# Substitutions in a nanobody directed at the sulfurtransferase TusA

The target is TusA, a small protein that passes sulfur between partner proteins.

Target sequence: MQADAVLDARGLLCPMPIVKLSQKIKTMDSGQVLEVQADDKGAAVDIPAWCQKTGNIYLGSEAGSNYTSYYVKKS

The binder is a nanobody (VHH) of 115 residues.

Starting sequence: QLQLVESGGGLVQAGGSMRLSCAASRNISDDMVGWHRQAPGKQRELVAKILLDGIYYADSVKGRFTISRDNTKNTVYLQMNSLKVEDTAVYYCAAFDLDILRFYWGQGTQVTVSS

Predicted structure:
């Protein structure tokens, strides 16, 4: 999946991936896609829930061996 | 401001069950809420959390602990079953306000599991 920006949140633990996601997406334009790279096991639960709370669109994830990429579209 | 008050801790034998409660001073349905614990000489660790429909458990408690909440009472619960001596710790209720990016912590409740 292609993204307009990448946020490296690897090595960050809850709630820091969500904090960084919240901050980064404010710098983006509506309709742009952000790739969030995280290895915190809670991110798989937190990122979709954060999207639901904030009205942003969760597009899915791509699991890797060392981290997962989560794709979020700014509304 | 948000105040969190834990209750329900105490002494229990291994294999037993215990339910912790955390009462919040305001509605927390939109916050990331959960339980952390700290055993003597160890770092505080996340046990379980809820954010909207998402629930997370630490591997060490999966299948034994259940987090839930009652939004009409602004209360979060931790049902702990099949307790082990290694579950002995002070348990803290925590909430993270996603709008202002701030943690709130309760004072903690002691859970002691004896063999």

The site on TusA is mostly helical. One part comprises the loop residues C14 and P15 and the helical residues I18, V19, S22 and Q23. The other runs from D40, in a loop, along a helix presenting K41, G42, V45, D46, A49, W50, Q52 and K53. Numbering is sequential along each chain and follows no antibody scheme.

In the starting nanobody, M32 in CDR1 lies against target C14, P15 and D46, while F96, L101 and F103 in CDR3 cover target P15 and V19. The CDR2 residues L51, L52 and Y56 follow the target helix from K41 to K53. Binder K49, D59 and D99 form salt bridges with target D46, K41 and K53, respectively.

All structures and binding changes here are computed predictions, not measurements. Each design is built on the best one so far, called the baseline, and compared with it.

## L51F

There is reason to expect that L51F makes binding to the target neither stronger nor weaker. In CDR2, the leucine rests on target A49, and the larger phenylalanine also reaches W50 and K53. However, binder D99 loses its salt bridge with K53, which may cancel the benefit of covering more surface. The starting design remains the baseline.

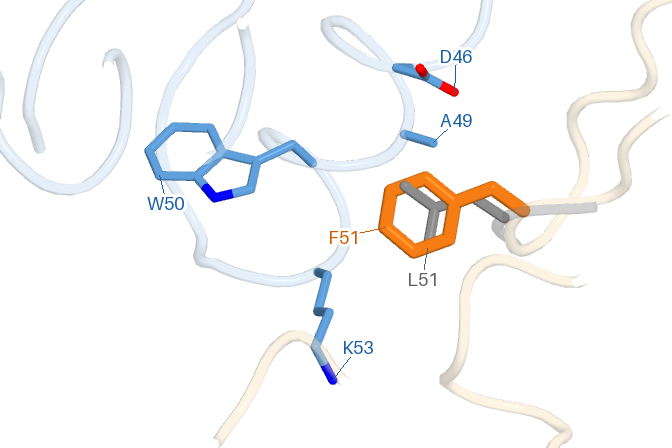
L51F beside target D46, A49, W50 and K53, with the old side chain in gray, the new one in orange and target residues in blue. These views use one predicted model apiece and draw its polar contacts as dashes; the discussion ignores those that don't recur across predictions.

## M32L + G54F

M32L + G54F: no predicted change in binding. In CDR1, methionine lies against target C14, P15 and D46, whereas the shorter leucine only grazes C14, I18 and D46. In CDR2, glycine hardly reaches target V45, but phenylalanine settles on P48, A49 and Q52, while binder L52 loses its contact with A49. Gains and losses may balance, and neither substitution is kept.

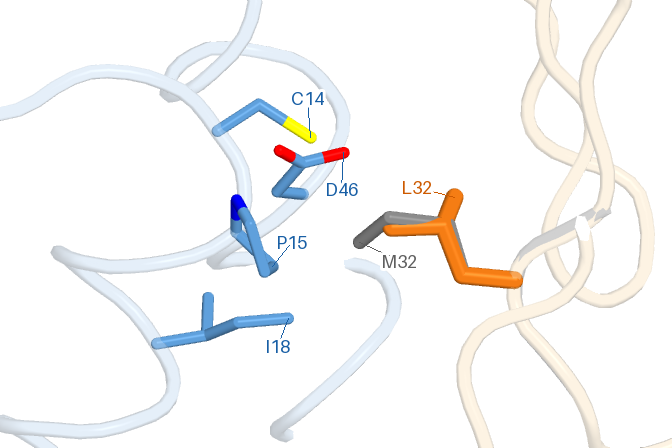
M32L with target C14, P15, I18 and D46.

## G54F

In the model, the G54F variant looks like neither a better nor a worse binder than the baseline. The ring again covers target P48, A49 and Q52, and binder L52 again gives up A49. The phenylalanine seems partly to take over surface that a neighbor already buries, which would add little. Glycine stays.

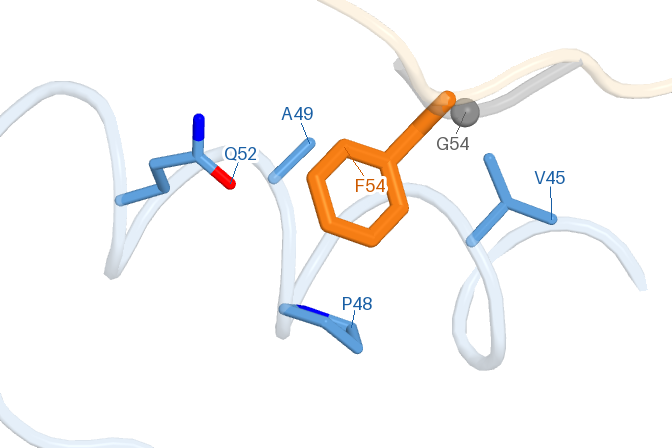
G54F with target V45, P48, A49 and Q52.

## D30T + L51F

There is reason to expect that D30T + L51F makes binding stronger. The CDR1 aspartate only brushes target K53, but threonine makes hydrogen bonds to it, one involving the backbone. Binder F51 spreads across target D46, A49, W50 and K53, this time without costing binder D99 its salt bridge.

Since L51F alone is neutral, D30T evidently matters, either by itself or in cooperation with the ring. Its hydrogen bonds may hold the lysine where other binder residues can reach it. Both substitutions enter the baseline.

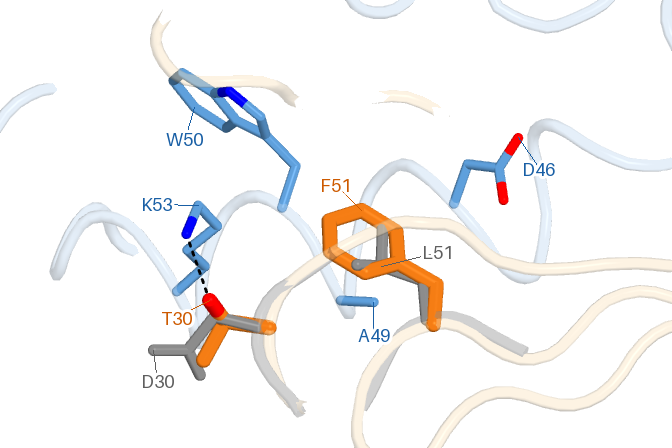
D30T and L51F with target D46, A49, W50 and K53.

## F96Y

F96Y: a worse binder, by prediction. This CDR3 residue sits on target P15 and V19 with either ring, so the contacts do not explain the loss. One possibility is that tyrosine's hydroxyl must shed water to approach this nonpolar patch and gets no hydrogen bond in return. The baseline keeps F96.

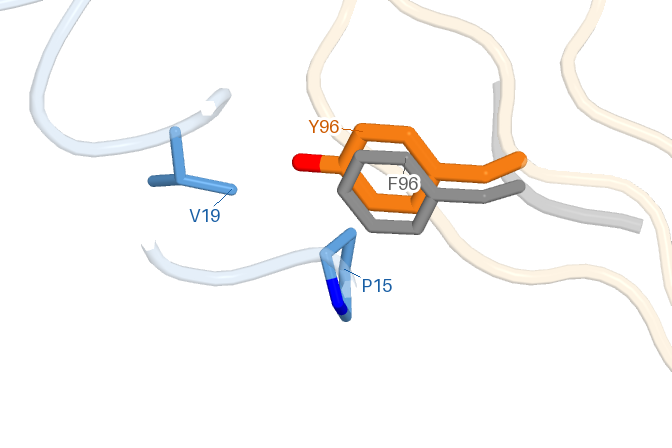
F96Y with target P15 and V19.

## M32L + F103M

The modelled M32L + F103M variant looks like a better binder than the baseline. Binder residue 32 shifts from target P15 and D46 to C14, while the flexible methionine at 103 in CDR3 keeps the old ring's contact with P15. Other contacts appear: binder K49 meets target G42, binder F96 meets target I18, and binder L98 meets target W50.

This spread suggests that the whole interface seats more closely. Neither substitution is tested alone, so the credit belongs to the pair, and both are carried forward.

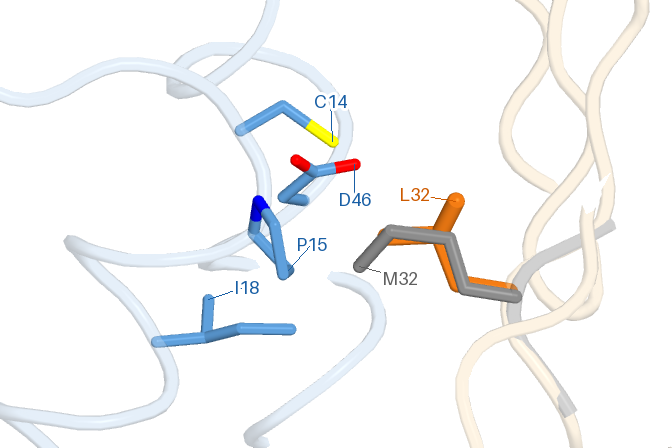
M32L with target C14, P15, I18 and D46.

## T30E + F96W

T30E + F96W can be expected to make binding much weaker. Glutamate replaces threonine's hydrogen bonds and packing at target K53 with a salt bridge. Tryptophan, though larger than phenylalanine, keeps only target P15 and loses I18 and V19. Binder F51, L52 and Y56 also lose contacts along the target helix, so a poor fit at either position may be shifting the nanobody. The pair is discarded.

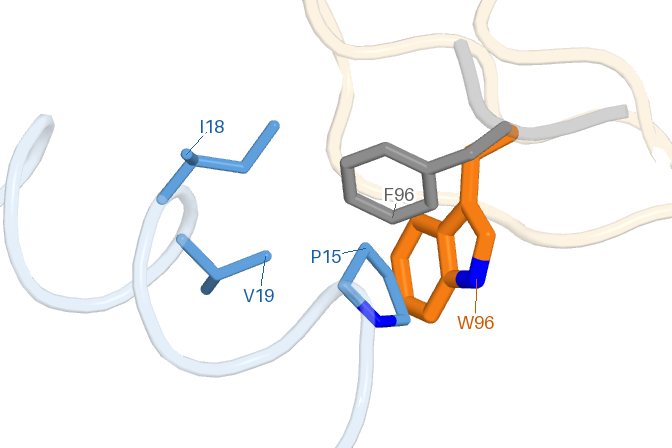
F96W with target P15, I18 and V19.

## T30Q + F96M

T30Q + F96M: a predicted loss in binding. Glutamine is polar like threonine, but longer, and it merely skims target K53. Methionine holds target P15 and V19 but misses I18, and binder L98 comes off target W50. Binder L46 gains a contact with target C14, and binder K49 a hydrogen bond to the backbone of target G42, but these apparently do not compensate. The baseline stands.

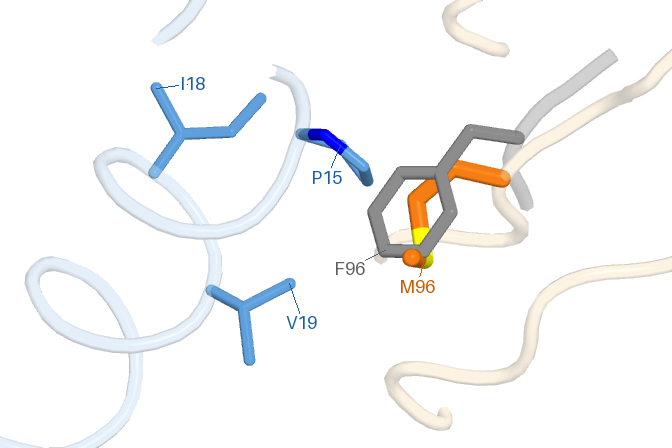
F96M with target P15, I18 and V19.

## K49N + Y56T

As computed, the K49N + Y56T variant looks like a far worse binder than the baseline. Both CDR2 side chains become shorter. Asparagine offers target D46 a neutral hydrogen bond in place of lysine's salt bridge, and threonine touches only target G42, where tyrosine spans K41, G42 and V45. Binder T30 also loses its hydrogen bonds to target K53. Lost charge pairing and lost aromatic cover could both contribute, and neither substitution is kept.

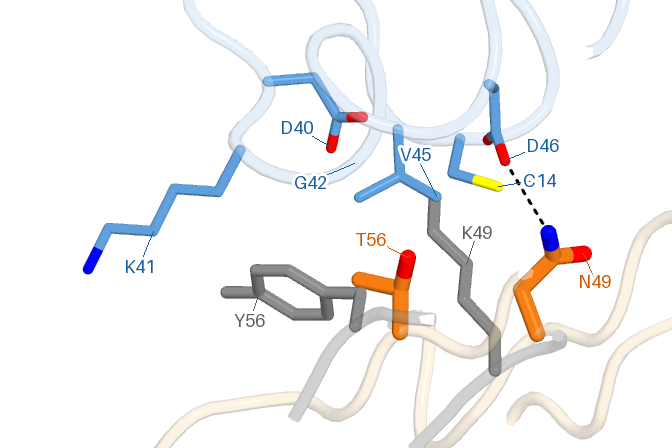
K49N and Y56T with target C14, D40, K41, G42, V45 and D46.

## L52S

There is reason to expect that L52S makes binding much weaker. The CDR2 leucine lies across target A49, Q52 and K53. Serine keeps A49 and makes a hydrogen bond to Q52, but leaves K53, and binder T30 loses its hydrogen bonds to that lysine too. Leucine's nonpolar bulk probably supports the arrangement around K53 in a way that a small polar group cannot. L52 stays in the baseline.

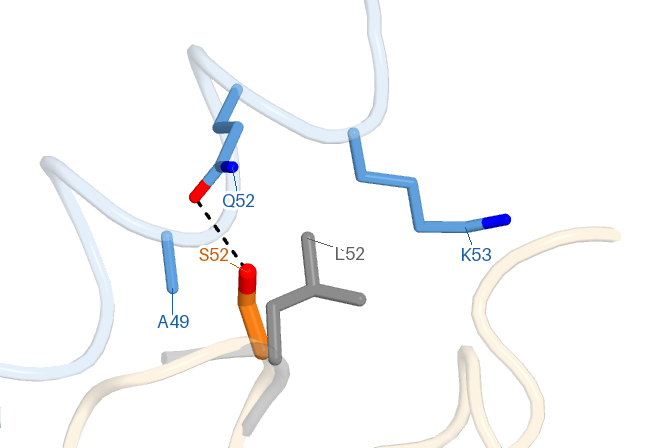
L52S with target A49, Q52 and K53.

## S29A + I55T

S29A + I55T: no expected change in binding. Binder position 29, in CDR1, has no lasting target contact as serine or alanine. Position 55, in CDR2, only grazes target V45 as isoleucine or threonine. Polarity probably matters little where so little is buried against the target. The baseline is unchanged.

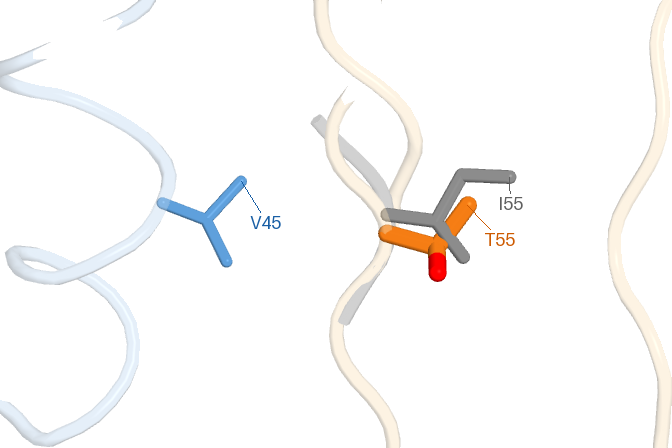
I55T with target V45.

## T30W + L52N

The T30W + L52N variant looks, in the prediction, like a far worse binder than the baseline. Bulky tryptophan scarcely meets target K53 and makes none of threonine's hydrogen bonds. Asparagine keeps target A49 and Q52 and, like serine, gains a hydrogen bond to Q52 while giving up K53. Binder L98 also loses target W50. A loosened hold on K53 from both positions is a plausible cause, and the pair is dropped.

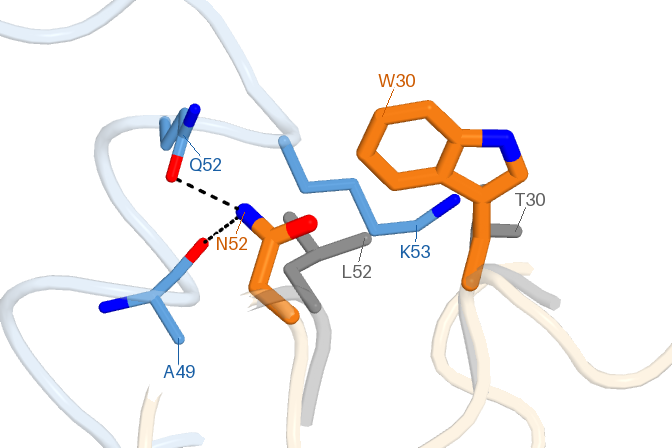
T30W and L52N with target A49, Q52 and K53.

## I55F

I55F can be expected to leave binding neither stronger nor weaker. Phenylalanine, like isoleucine and threonine, makes only glancing contact with target V45. This position seems to lie at the rim of the interface, where extra hydrophobic bulk finds nothing to cover. Isoleucine stays.

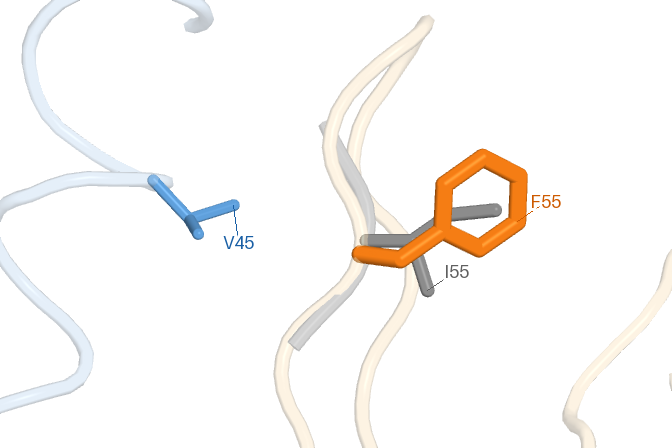
I55F with target V45.

## L98V

L98V: a better binder, as modelled. In CDR3, leucine touches target I18, W50 and K53, while the smaller valine touches only K53. Next to it, binder D99 regains a salt bridge with K53 that is absent from the baseline, although binder T30 loses its backbone hydrogen bond there.

The shorter, branched side chain may let the loop bring the aspartate up to the lysine. A residue can thus touch less of the target and still improve the design. L98V joins the baseline.

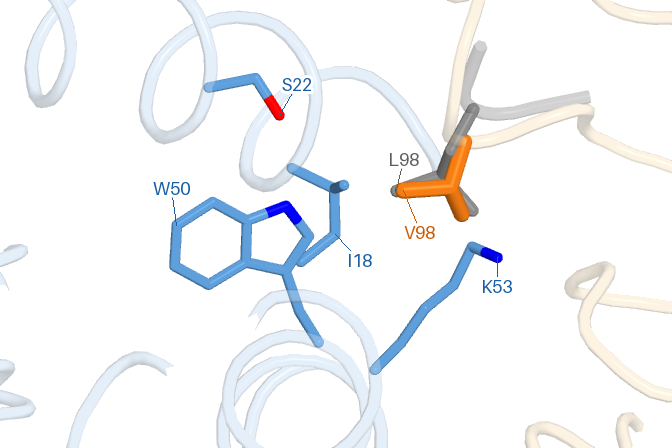
L98V with target I18, S22, W50 and K53.

## F51H + D99M

The computed F51H + D99M variant looks like a much worse binder than the baseline. Histidine, smaller and more polar than phenylalanine, keeps target A49 but loses D46, W50 and K53. Methionine lies against K53 but cannot pair with its charge as aspartate does. Contacts shift elsewhere too, with binder L32 and K49 both leaving target C14. Either substitution could drive the loss, and neither is retained.

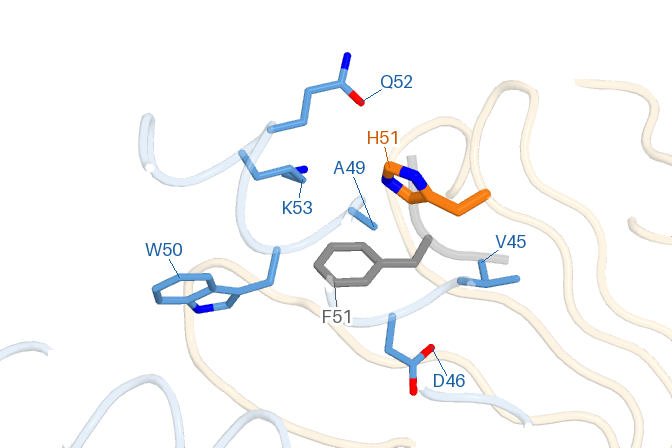
F51H with target V45, D46, A49, W50, Q52 and K53.

## L32Y + V98Y

There is reason to expect that L32Y + V98Y makes binding far weaker. In the baseline, leucine fits against target C14 and D46, and valine against K53. The variant has no reliably predicted binding arrangement, so its contacts cannot be read. Two large rings may simply crowd spaces suited to smaller aliphatic side chains. The baseline stands.

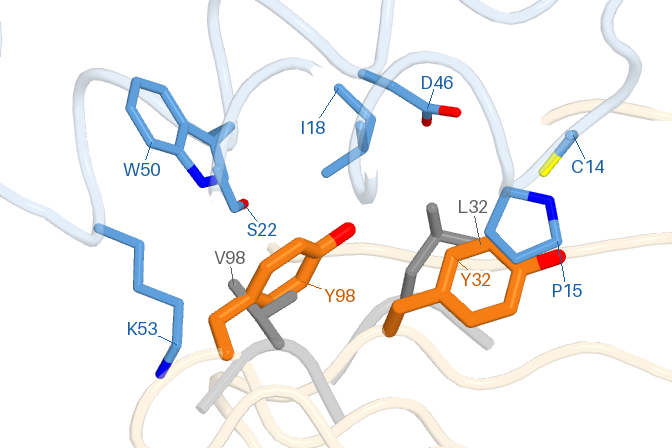
L32Y and V98Y with target C14, P15, I18, S22, D46, W50 and K53.

## L32K + F96K

L32K + F96K: a much worse binder, by prediction. The original side chains cover target C14, P15, I18 and V19, a largely nonpolar surface, along with D46. The variant's placement on the target is too uncertain to assign new contacts. The cost of burying two positive charges on that surface is a reasonable guess at the cause. Neither lysine is kept.

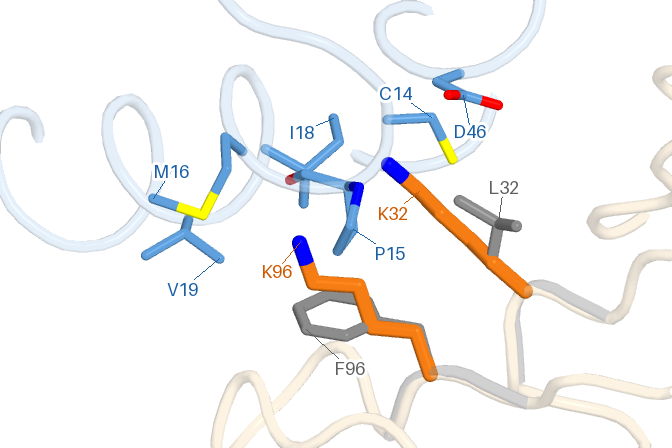
L32K and F96K, laid onto the baseline's pose, with target C14, P15, M16, I18, V19 and D46.

## F51I + Y56I

In the model, the F51I + Y56I variant looks like a far worse binder than the baseline. Binder I51 touches target V45 and A49, giving up the ring's reach to D46, W50 and K53. Binder I56 keeps target V45 but loses K41 and G42. Binder K49 and L52 shed contacts as well. Hydrophobicity alone appears insufficient, and at least one of these positions probably needs the breadth of a ring. The pair is not kept.

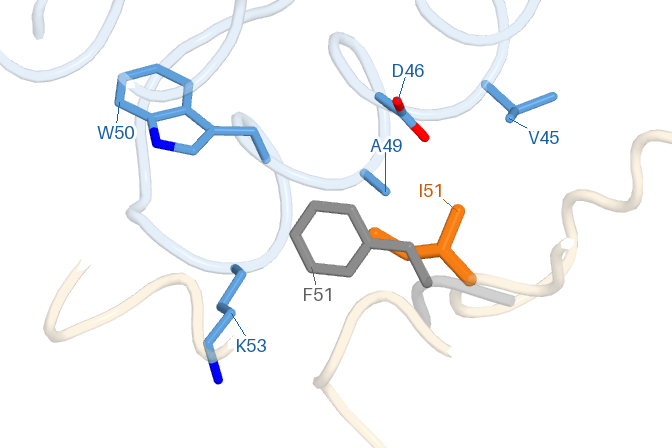
F51I with target V45, D46, A49, W50 and K53.

## The final design: D30T + M32L + L51F + L98V + F103M

The best design carries these five substitutions. It is predicted to bind far better than the starting nanobody, and its interface is modelled with confidence.

Final sequence: QLQLVESGGGLVQAGGSMRLSCAASRNISTDLVGWHRQAPGKQRELVAKIFLDGIYYADSVKGRFTISRDNTKNTVYLQMNSLKVEDTAVYYCAAFDVDILRMYWGQGTQVTVSS

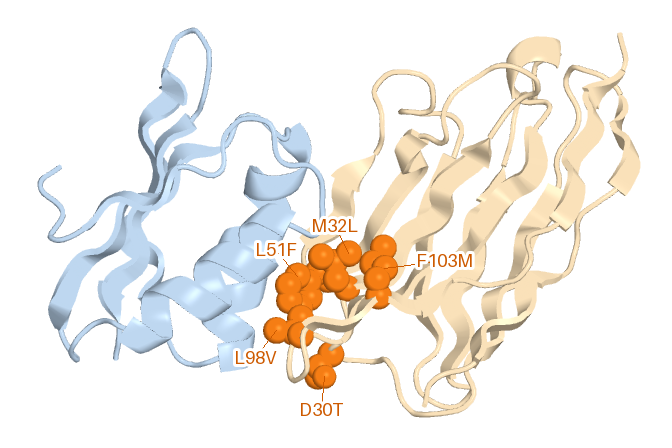
The whole final complex, with the target in pale blue, the binder in pale orange and the side chains that differ from the start as orange spheres.

## What TusA wants from a binder

The predictions favor surrounding target K53 with partners for both its charged tip and its hydrocarbon stem. On the binder, that means a small hydrogen-bonding threonine at 30, an acidic aspartate at 99, and nonpolar packing from F51, L52 and a compact V98.

Along the same target helix, they favor keeping the salt bridge from binder K49 to target D46, and the broad ring of binder Y56 over target K41, G42 and V45. Binder D59 pairs with target K41, though no substitution tests its importance. Over target C14, P15, I18 and V19, the favored binder side chains are nonpolar: phenylalanine at 96, with leucine at 32 and methionine at 103 as a pair, and the unchanged L101 alongside.

Single substitutions argue against a hydroxyl on the ring at binder position 96 and a small polar residue at 52. Paired ones, where the cause is less certain, argue against long or bulky residues at 30, lysines at 32 and 96, tyrosines at 32 and 98, and giving up the rings of F51 and Y56 or the charges of K49 and D99. The substitutions tried at binder positions 29, 54 and 55 make little predicted difference. Throughout, the predictions favor side chains that fit while leaving their neighbors well placed, and added size alone does not achieve that.